Nanobody against a Streptomyces killer toxin-like beta/gamma crystallin domain, one set of replacements at a time

The residue to know first at this site is a tryptophan, held in a loop beside a short strand that runs valine, phenylalanine, threonine. The target is a Streptomyces killer toxin-like beta/gamma crystallin domain-containing protein from Actinomycetes, and the binder is a nanobody. Everything here, structures and binding effects alike, was computed; none of it was measured.

Target sequence: MNQRAKRVVLSTLTTVVAAASLTLATTTQASAIDKVPCSSGEFLQIDIHPTHGPTQPLCYANAGTLEFARGWWITKISTGNNRVQWHGDGRWQPDTPINKWTVFTWPNHPGGVSVTGIRIL
Starting nanobody: QVQLQESGGGLVQPGGSLRLSCSASGSISSIDLAGWYRQALGKQRELVANINDNGFTYYIDSVKGRFTISRDNAKNMVYLQMNSLKPEDTAVYFCNAHIANPYGPEPTPQYWGQGTQVTVSS

In silico complex, binder last:
Amino acid sequence: MNQRAKRVVLSTLTTVVAAASLTLATTTQASAIDKVPCSSGEFLQIDIHPTHGPTQPLCYANAGTLEFARGWWITKISTGNNRVQWHGDGRWQPDTPINKWTVFTWPNHPGGVSVTGIRIL
Amino acid sequence: QVQLQESGGGLVQPGGSLRLSCSASGSISSIDLAGWYRQALGKQRELVANINDNGFTYYIDSVKGRFTISRDNAKNMVYLQMNSLKPEDTAVYFCNAHIANPYGPEPTPQYWGQGTQVTVSS
């Protein structure tokens, strides 16, 4: 009787612990910069695509850094009200950040350049 | 070569309205960002409003609710409707456009108009 009651209690506690673990995982996930709807020209907009996919705009606000895995290509940076760098070829660039209200492209690379990070300063 | 031409400036009483127009001509592939800047006597040129190629706008706080920027891509035109004008709006207004060039440079080239005077008499 005691061993079966302990198993039922442990099964219930295990379910609660699993839910709490998911909550802890979500609360420890840090966002370096804020992803926002592309609803204002003041936001940083990047036009980005995966190696085998269509280009789509993503928008960001507030200072910080976003890093991501290889396999992404950036075709345009519209800085809005932000000073911006991107990470490519193993470095953050350009050394002098792209100024506010600047559209930055790669005319010699129509499919864009490989990107692993974006930074608002 | 791209050229920008402003029109619609002038003298107006406080509370009045003006509509500025900017015509882009020459080798225009696309206007990625267009806007209006102003420069009052003895001050630095400041952004007033802009509009990107997706139609999203930005306005400085001092003009929000009074000024409206718009664009006509088919005509390569940019407009600034200025309502409820105040003496502090007195300045030379400059059209600015970032126009894509498939041969470079990486920052999309910027072009400026010559400016049009807006004077709001007190």

That tryptophan is the target's W101, and the strand is V103, F104 and T105. Around them sit K76, a loop from S39 to E42, and a second loop at W106, P107 and N108. In the starting model, the binder's L33, L47, N50 and Y58 lay against W101, D32 and D53 formed salt bridges with K76, F56 covered C38 to S40, and CDR3 ran along the strand. Binder numbering is simply sequential, not an antibody scheme. The template is always the best design so far.

The first candidate was N50Y+P102F. N50, in CDR2, lay against the target's W101; P102, in CDR3, only grazed the target's P107. For this variant, predicted affinity for the target fell far below the template's, so the template stayed. The model gave no trustworthy placement, so new contacts can't be read. Tyrosine is much larger than asparagine, and crowding near W101 is one possible reason.

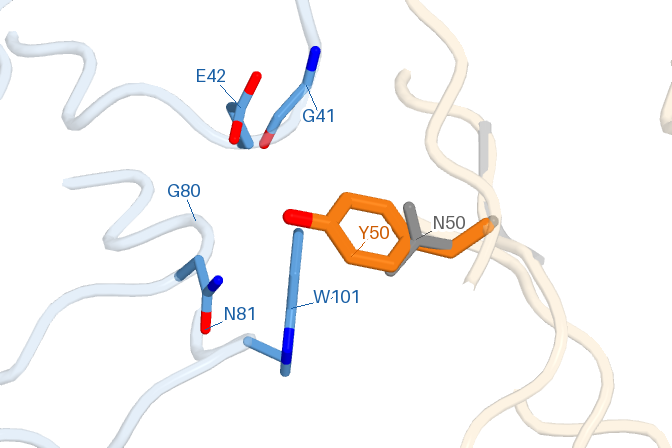
Close-up of N50Y laid onto the earlier design's pose, with the old side chain gray, the new one orange and the target's G41, E42, G80, N81 and W101 blue. Each close-up shows one of several predicted models, with close polar atoms joined by dashes; a bond that most other predictions lack is treated as absent in the text.

Next came T57S+Y58N+P105W. In CDR2, T57 paired backbone to backbone with the target's G41, and Y58 lay against E42 and W101; P105 in CDR3 brushed the target's P107. Relative to the template, the trio made the predicted interaction much weaker, and it was dropped. Again no reliable pose emerged. Asparagine lacks the aromatic ring that Y58 offered W101, which may have contributed.

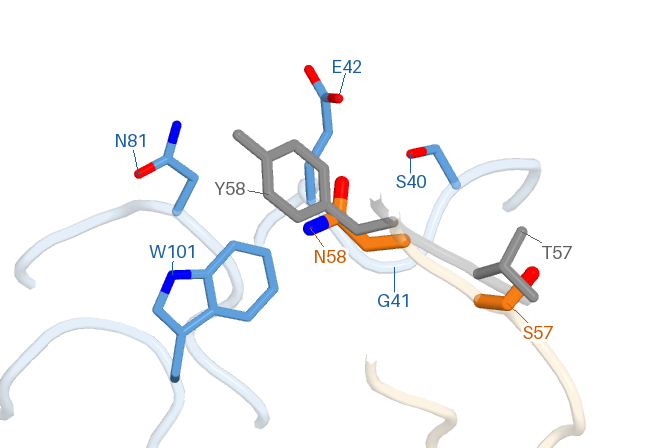
Close-up of T57S and Y58N beside the target's S40, G41, E42, N81 and W101.

D53E+N54I changed two CDR2 neighbors. D53 held a salt bridge with the target's K76, and N54 hydrogen-bonded to Q45. Scoring the pair suggested far poorer binding than the template's, which was kept. The interface could not be placed with confidence. D53E preserves the charge, whereas isoleucine is bulkier and cannot hydrogen-bond through its side chain, so N54I is the likelier problem, though the two were not separated.

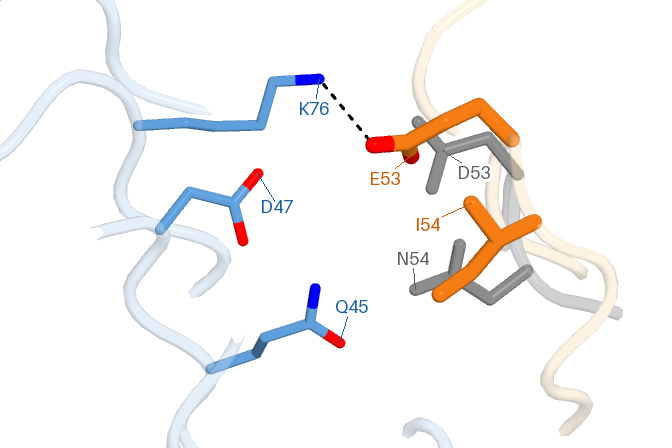
Close-up of D53E and N54I with the target's Q45, D47 and K76.

The following candidate was N101E+E106N, both in CDR3. N101 just grazed the target's P107. E106 lay against F104, T105 and W106, with its backbone hydrogen-bonded to T105. The pair had essentially no effect on predicted binding, and the template was retained. N106 kept F104 and used its side chain to hydrogen-bond to the backbone of T105. Lost contacts there were perhaps offset by small gains elsewhere, such as the binder's L33 reaching V103.

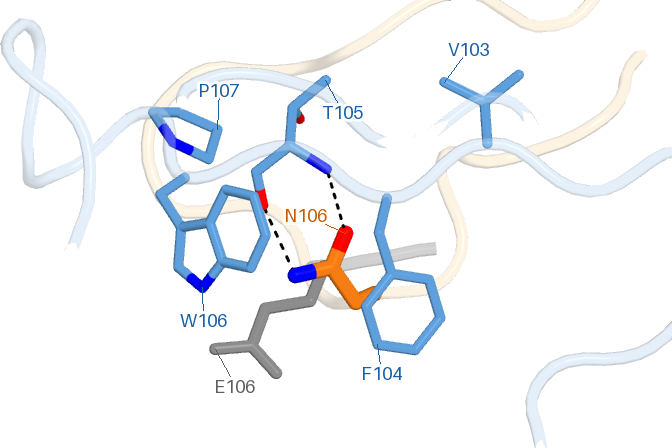
Close-up of E106N among the target's V103, F104, T105, W106 and P107.

P102S+P107N replaced two CDR3 prolines. P102 barely met the target's P107, while the binder's own P107 lay against F104. In this mutant, predicted target binding was greatly diminished relative to the template, which stood. No dependable pose came out. Putting polar asparagine where a nonpolar proline had faced a phenylalanine is a plausible cause, but P102S may share it.

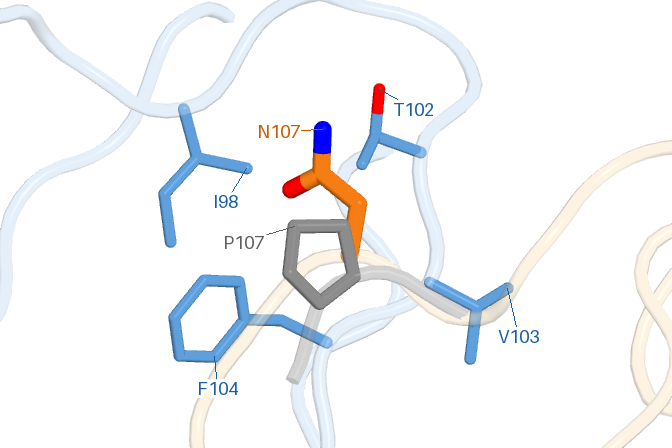
Close-up of the binder's P107N near the target's I98, T102, V103 and F104.

L33P+F56W+E106D touched all three CDRs. L33 lay against W101, F56 covered C38, S39 and S40, and E106 met F104, T105 and W106. The sequence containing all three was predicted to bind the target far more loosely than the template, so it was set aside. Its contacts could not be resolved. Proline restricts the backbone, so L33P may have disturbed CDR1, but nothing here isolates it.

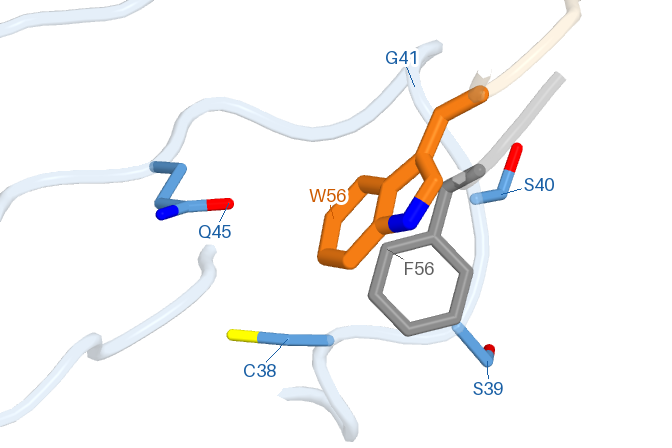
Close-up of F56W against the target's C38, S39, S40, G41 and Q45.

D32A+G104F paired a CDR1 change with a CDR3 one. D32 formed a salt bridge with K76 and also lay against V103; G104 skimmed the target's P107. For this variant, predicted affinity dropped far below the template's, and the template was unchanged. There was no trustworthy pose to inspect. G104F puts a bulky ring where there had been no side chain, which may have upset the loop.

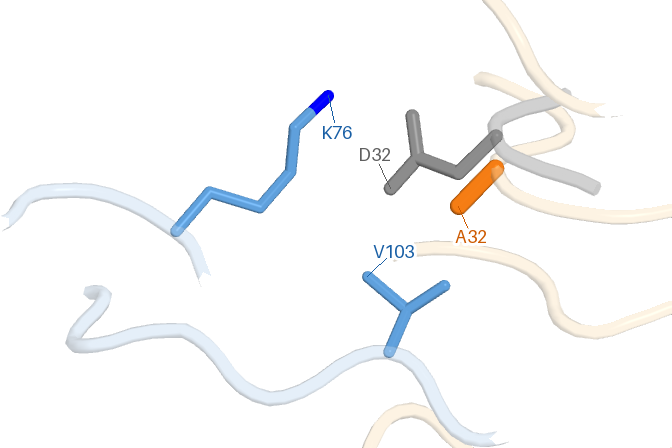
Close-up of D32A with the target's K76 and V103.

F56G+T108N was next. F56 covered C38 to S40. T108, in CDR3, paired with V103 through its backbone, and its side chain both touched V103 and hydrogen-bonded to that residue's backbone. Relative to the template, the pair made the predicted interaction weaker, and the template was kept. N108 held the backbone pairing and added contact with T105, but G56 only skimmed S40 and G41. Having no side chain to cover that loop probably hurt.

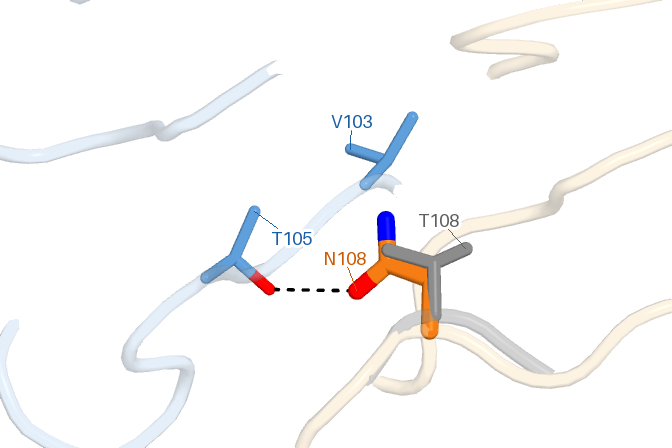
Close-up of T108N beside the target's V103 and T105.

F56D+T57F altered adjacent CDR2 residues: F56, over C38 to S40, and T57, with its backbone pairing to G41. Scoring this candidate suggested far poorer binding than the template's, so it was not adopted. D56 touched only S40, F57 had little contact and no longer paired with G41, and E106 lost its pairing with T105. The acid at 56 had no positive partner among its contacts, a likely handicap.

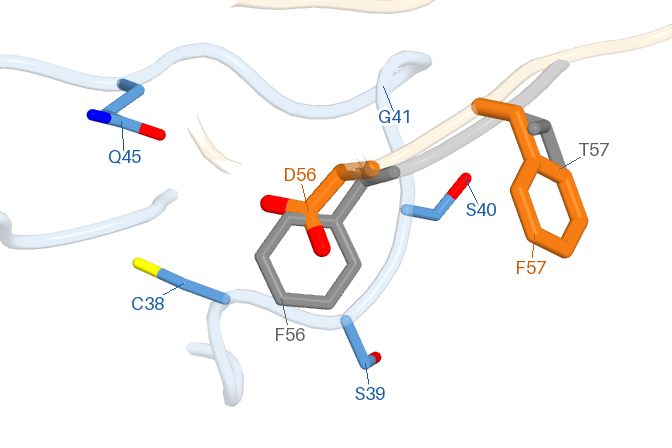
Close-up of F56D and T57F against the target's C38, S39, S40, G41 and Q45.

H98Q+E106G worked on CDR3 again. H98 only grazed W101, T102 and V103, while E106 had its contacts with F104, T105 and W106. The pair improved predicted binding over the template and became the new template. The side chain of Q98 hydrogen-bonded to the backbones of W101 and V103, and G106 kept the backbone pairing with T105. Glutamine's polar side chain probably suits exposed backbone groups, though the share due to E106G is unknown.

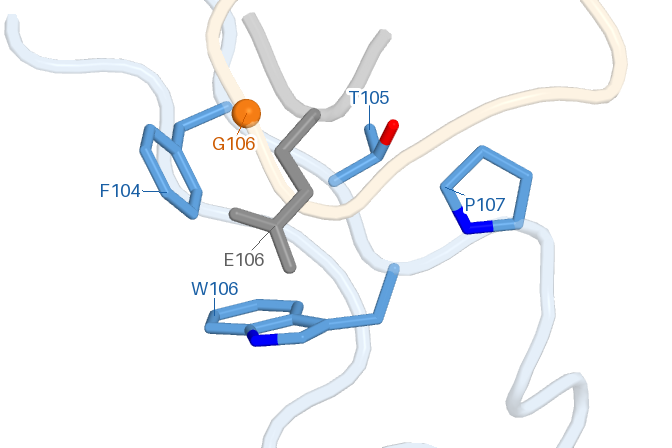
Close-up of E106G among the target's F104, T105, W106 and P107.

On that template, N54Y+Y58R was tried. N54 now scarcely touched Q45, and Y58 still lay against E42 and W101. In this mutant, predicted target binding was greatly diminished, and the template held. The pose was not reliable enough to read. As with the earlier Y58N set, an aromatic ring facing W101 was removed, which may matter.

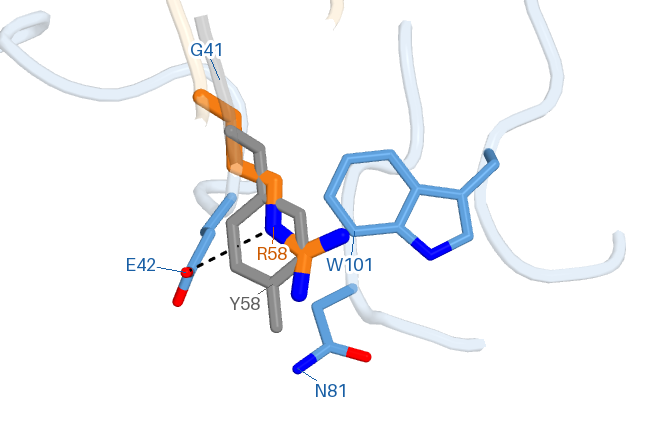
Close-up of Y58R near the target's G41, E42, N81 and W101.

D32L+F56Y+Y103E followed. D32 had its salt bridge with K76 and its contact with V103, F56 covered C38 to S40, and Y103 only brushed the target's P107. The sequence containing all three was predicted to bind the target more tightly than the template, and it took over as template. L32 kept V103 but gave up the salt bridge; Y56 kept its coverage and hydrogen-bonded to the backbone of C38; E103 still only brushed P107. A nonpolar leucine against valine is a sensible match, but the gain belongs to the set.

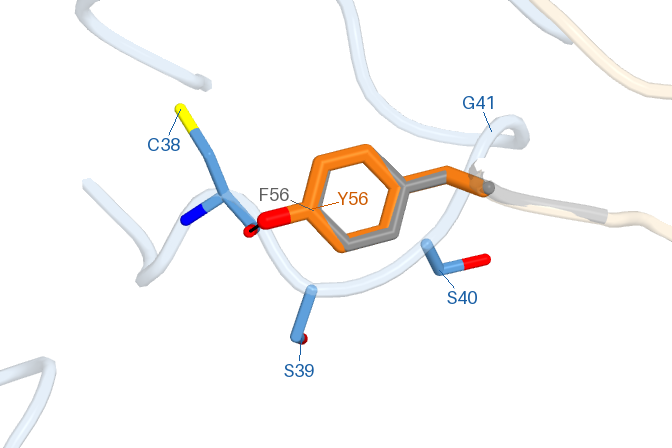
Close-up of F56Y with the target's C38, S39, S40 and G41.

Y56E+T108I came next, replacing the new tyrosine over C38 to S40 and the threonine bound to V103. For this variant, predicted affinity fell far below the template's, so both were discarded. E56 touched only S40, while I108 kept its backbone pairing and gained T105 but lost the side-chain hydrogen bond to V103. As with F56D, an acid at 56 met no positive partner, a plausible reason.

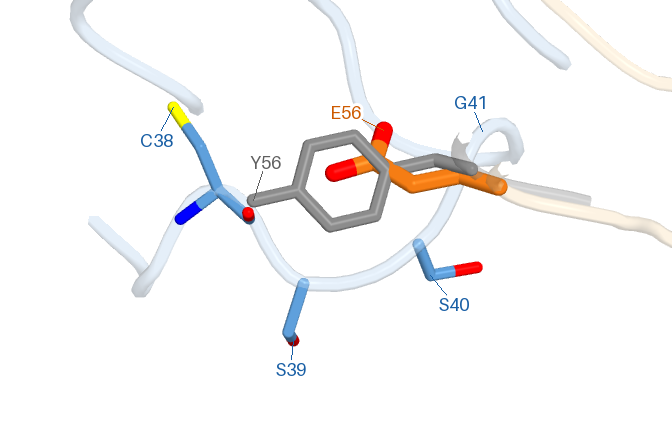
Close-up of Y56E against the target's C38, S39, S40 and G41.

D53E+T108K revisited the salt bridge to K76 and the threonine on V103. Relative to the template, the pair made the predicted interaction weaker, and it was not carried forward. E53 still bridged to K76, and K108 kept the backbone pairing while adding contacts with T105. The binder's P107 did lose T102, but the contacts don't really explain the result.

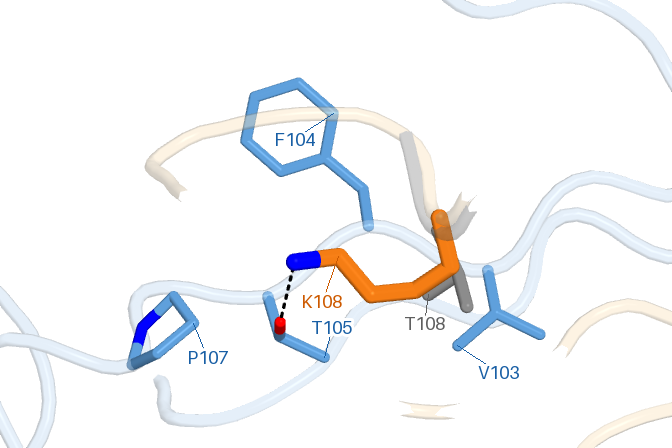
Close-up of T108K among the target's V103, F104, T105 and P107.

D53N+N101T asked what happens when the partner of K76 loses its charge; N101 still only grazed the target's P107. Scoring the pair suggested essentially unchanged binding, and the template was retained. N53 barely reached K76, and T101 behaved like N101. The salt bridge may therefore be worth little in this model, unless N101T masked a loss.

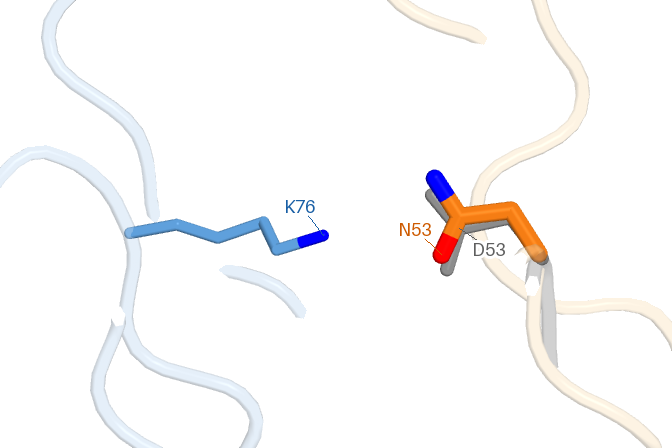
Close-up of D53N with the target's K76.

N52S+Q98G+G106E reached three places: N52, skimming G41; Q98, hydrogen-bonded to the backbones of W101 and V103; and G106, paired with T105. The trio weakened predicted binding severely, and the template stayed. S52 and G98 had no steady contact. E106 found new partners in W106, the target's P107, N108 and H109, but the pairings at T105 and G41 were lost. A large charged side chain in place of glycine may have shifted CDR3.

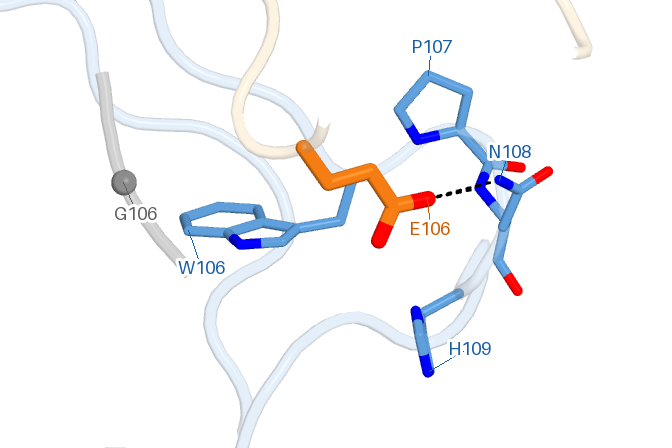
Close-up of G106E, the old binder laid onto the new pose, with the target's W106, P107, N108 and H109.

Y56T+N101S returned to Y56, over C38 to S40, and to N101, at the edge of the target's P107. In this mutant, predicted target binding was enhanced, and it replaced the template. T56 touched only S40, and S101 still just grazed P107. Fewer contacts with a better prediction is something the contacts don't explain.

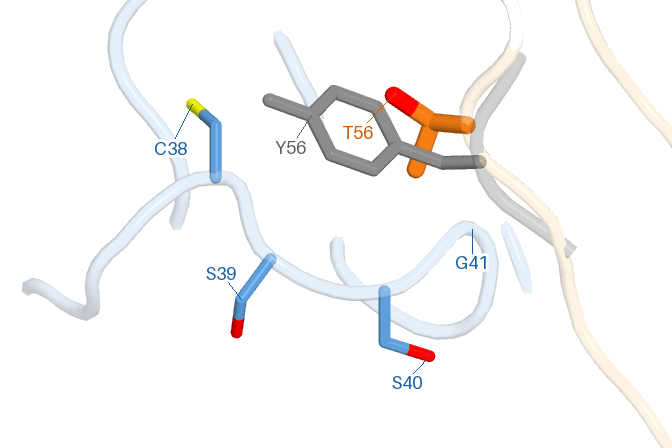
Close-up of Y56T beside the target's C38, S39, S40 and G41.

This last candidate was the best overall, with a large predicted gain over the start. It carries D32L, F56T, H98Q, N101S, Y103E and E106G.

Final nanobody: QVQLQESGGGLVQPGGSLRLSCSASGSISSILLAGWYRQALGKQRELVANINDNGTTYYIDSVKGRFTISRDNAKNMVYLQMNSLKPEDTAVYFCNAQIASPEGPGPTPQYWGQGTQVTVSS

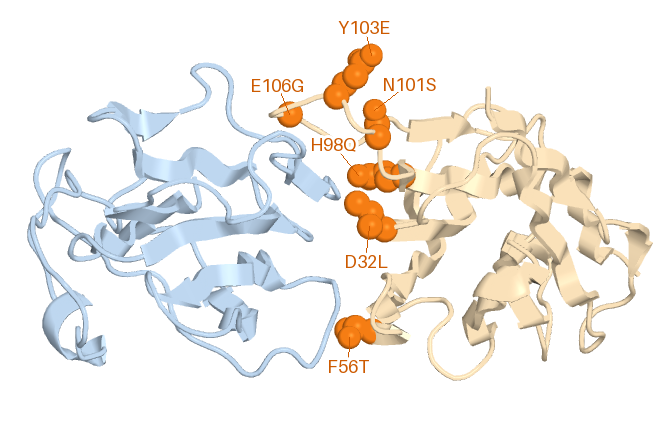
The whole final complex, target pale blue and binder pale orange, with the side chains that differ from the start as orange spheres.

So what does this target want? The predictions favor L33, L47, N50 and Y58 around W101 and its neighbors, with an aromatic at 58: both sets that removed it did far worse. At 98, a polar side chain that can hydrogen-bond to the backbones of W101 and V103 looks useful. Along the strand, they favor glycine at 106, prolines at 105 and 107, and threonine at 108; asparagine, isoleucine and lysine at 108 all came in weaker sets. At 32, leucine against V103 is acceptable even without a salt bridge to K76, and D53 can keep that bridge, though its value is doubtful. Position 56 favors a small, neutral, polar residue near S40, and acids there are best avoided. T57 should stay, since both sets that changed it lost heavily. Nearly all of this comes from grouped replacements, so treat each single-residue lesson as a lead to test.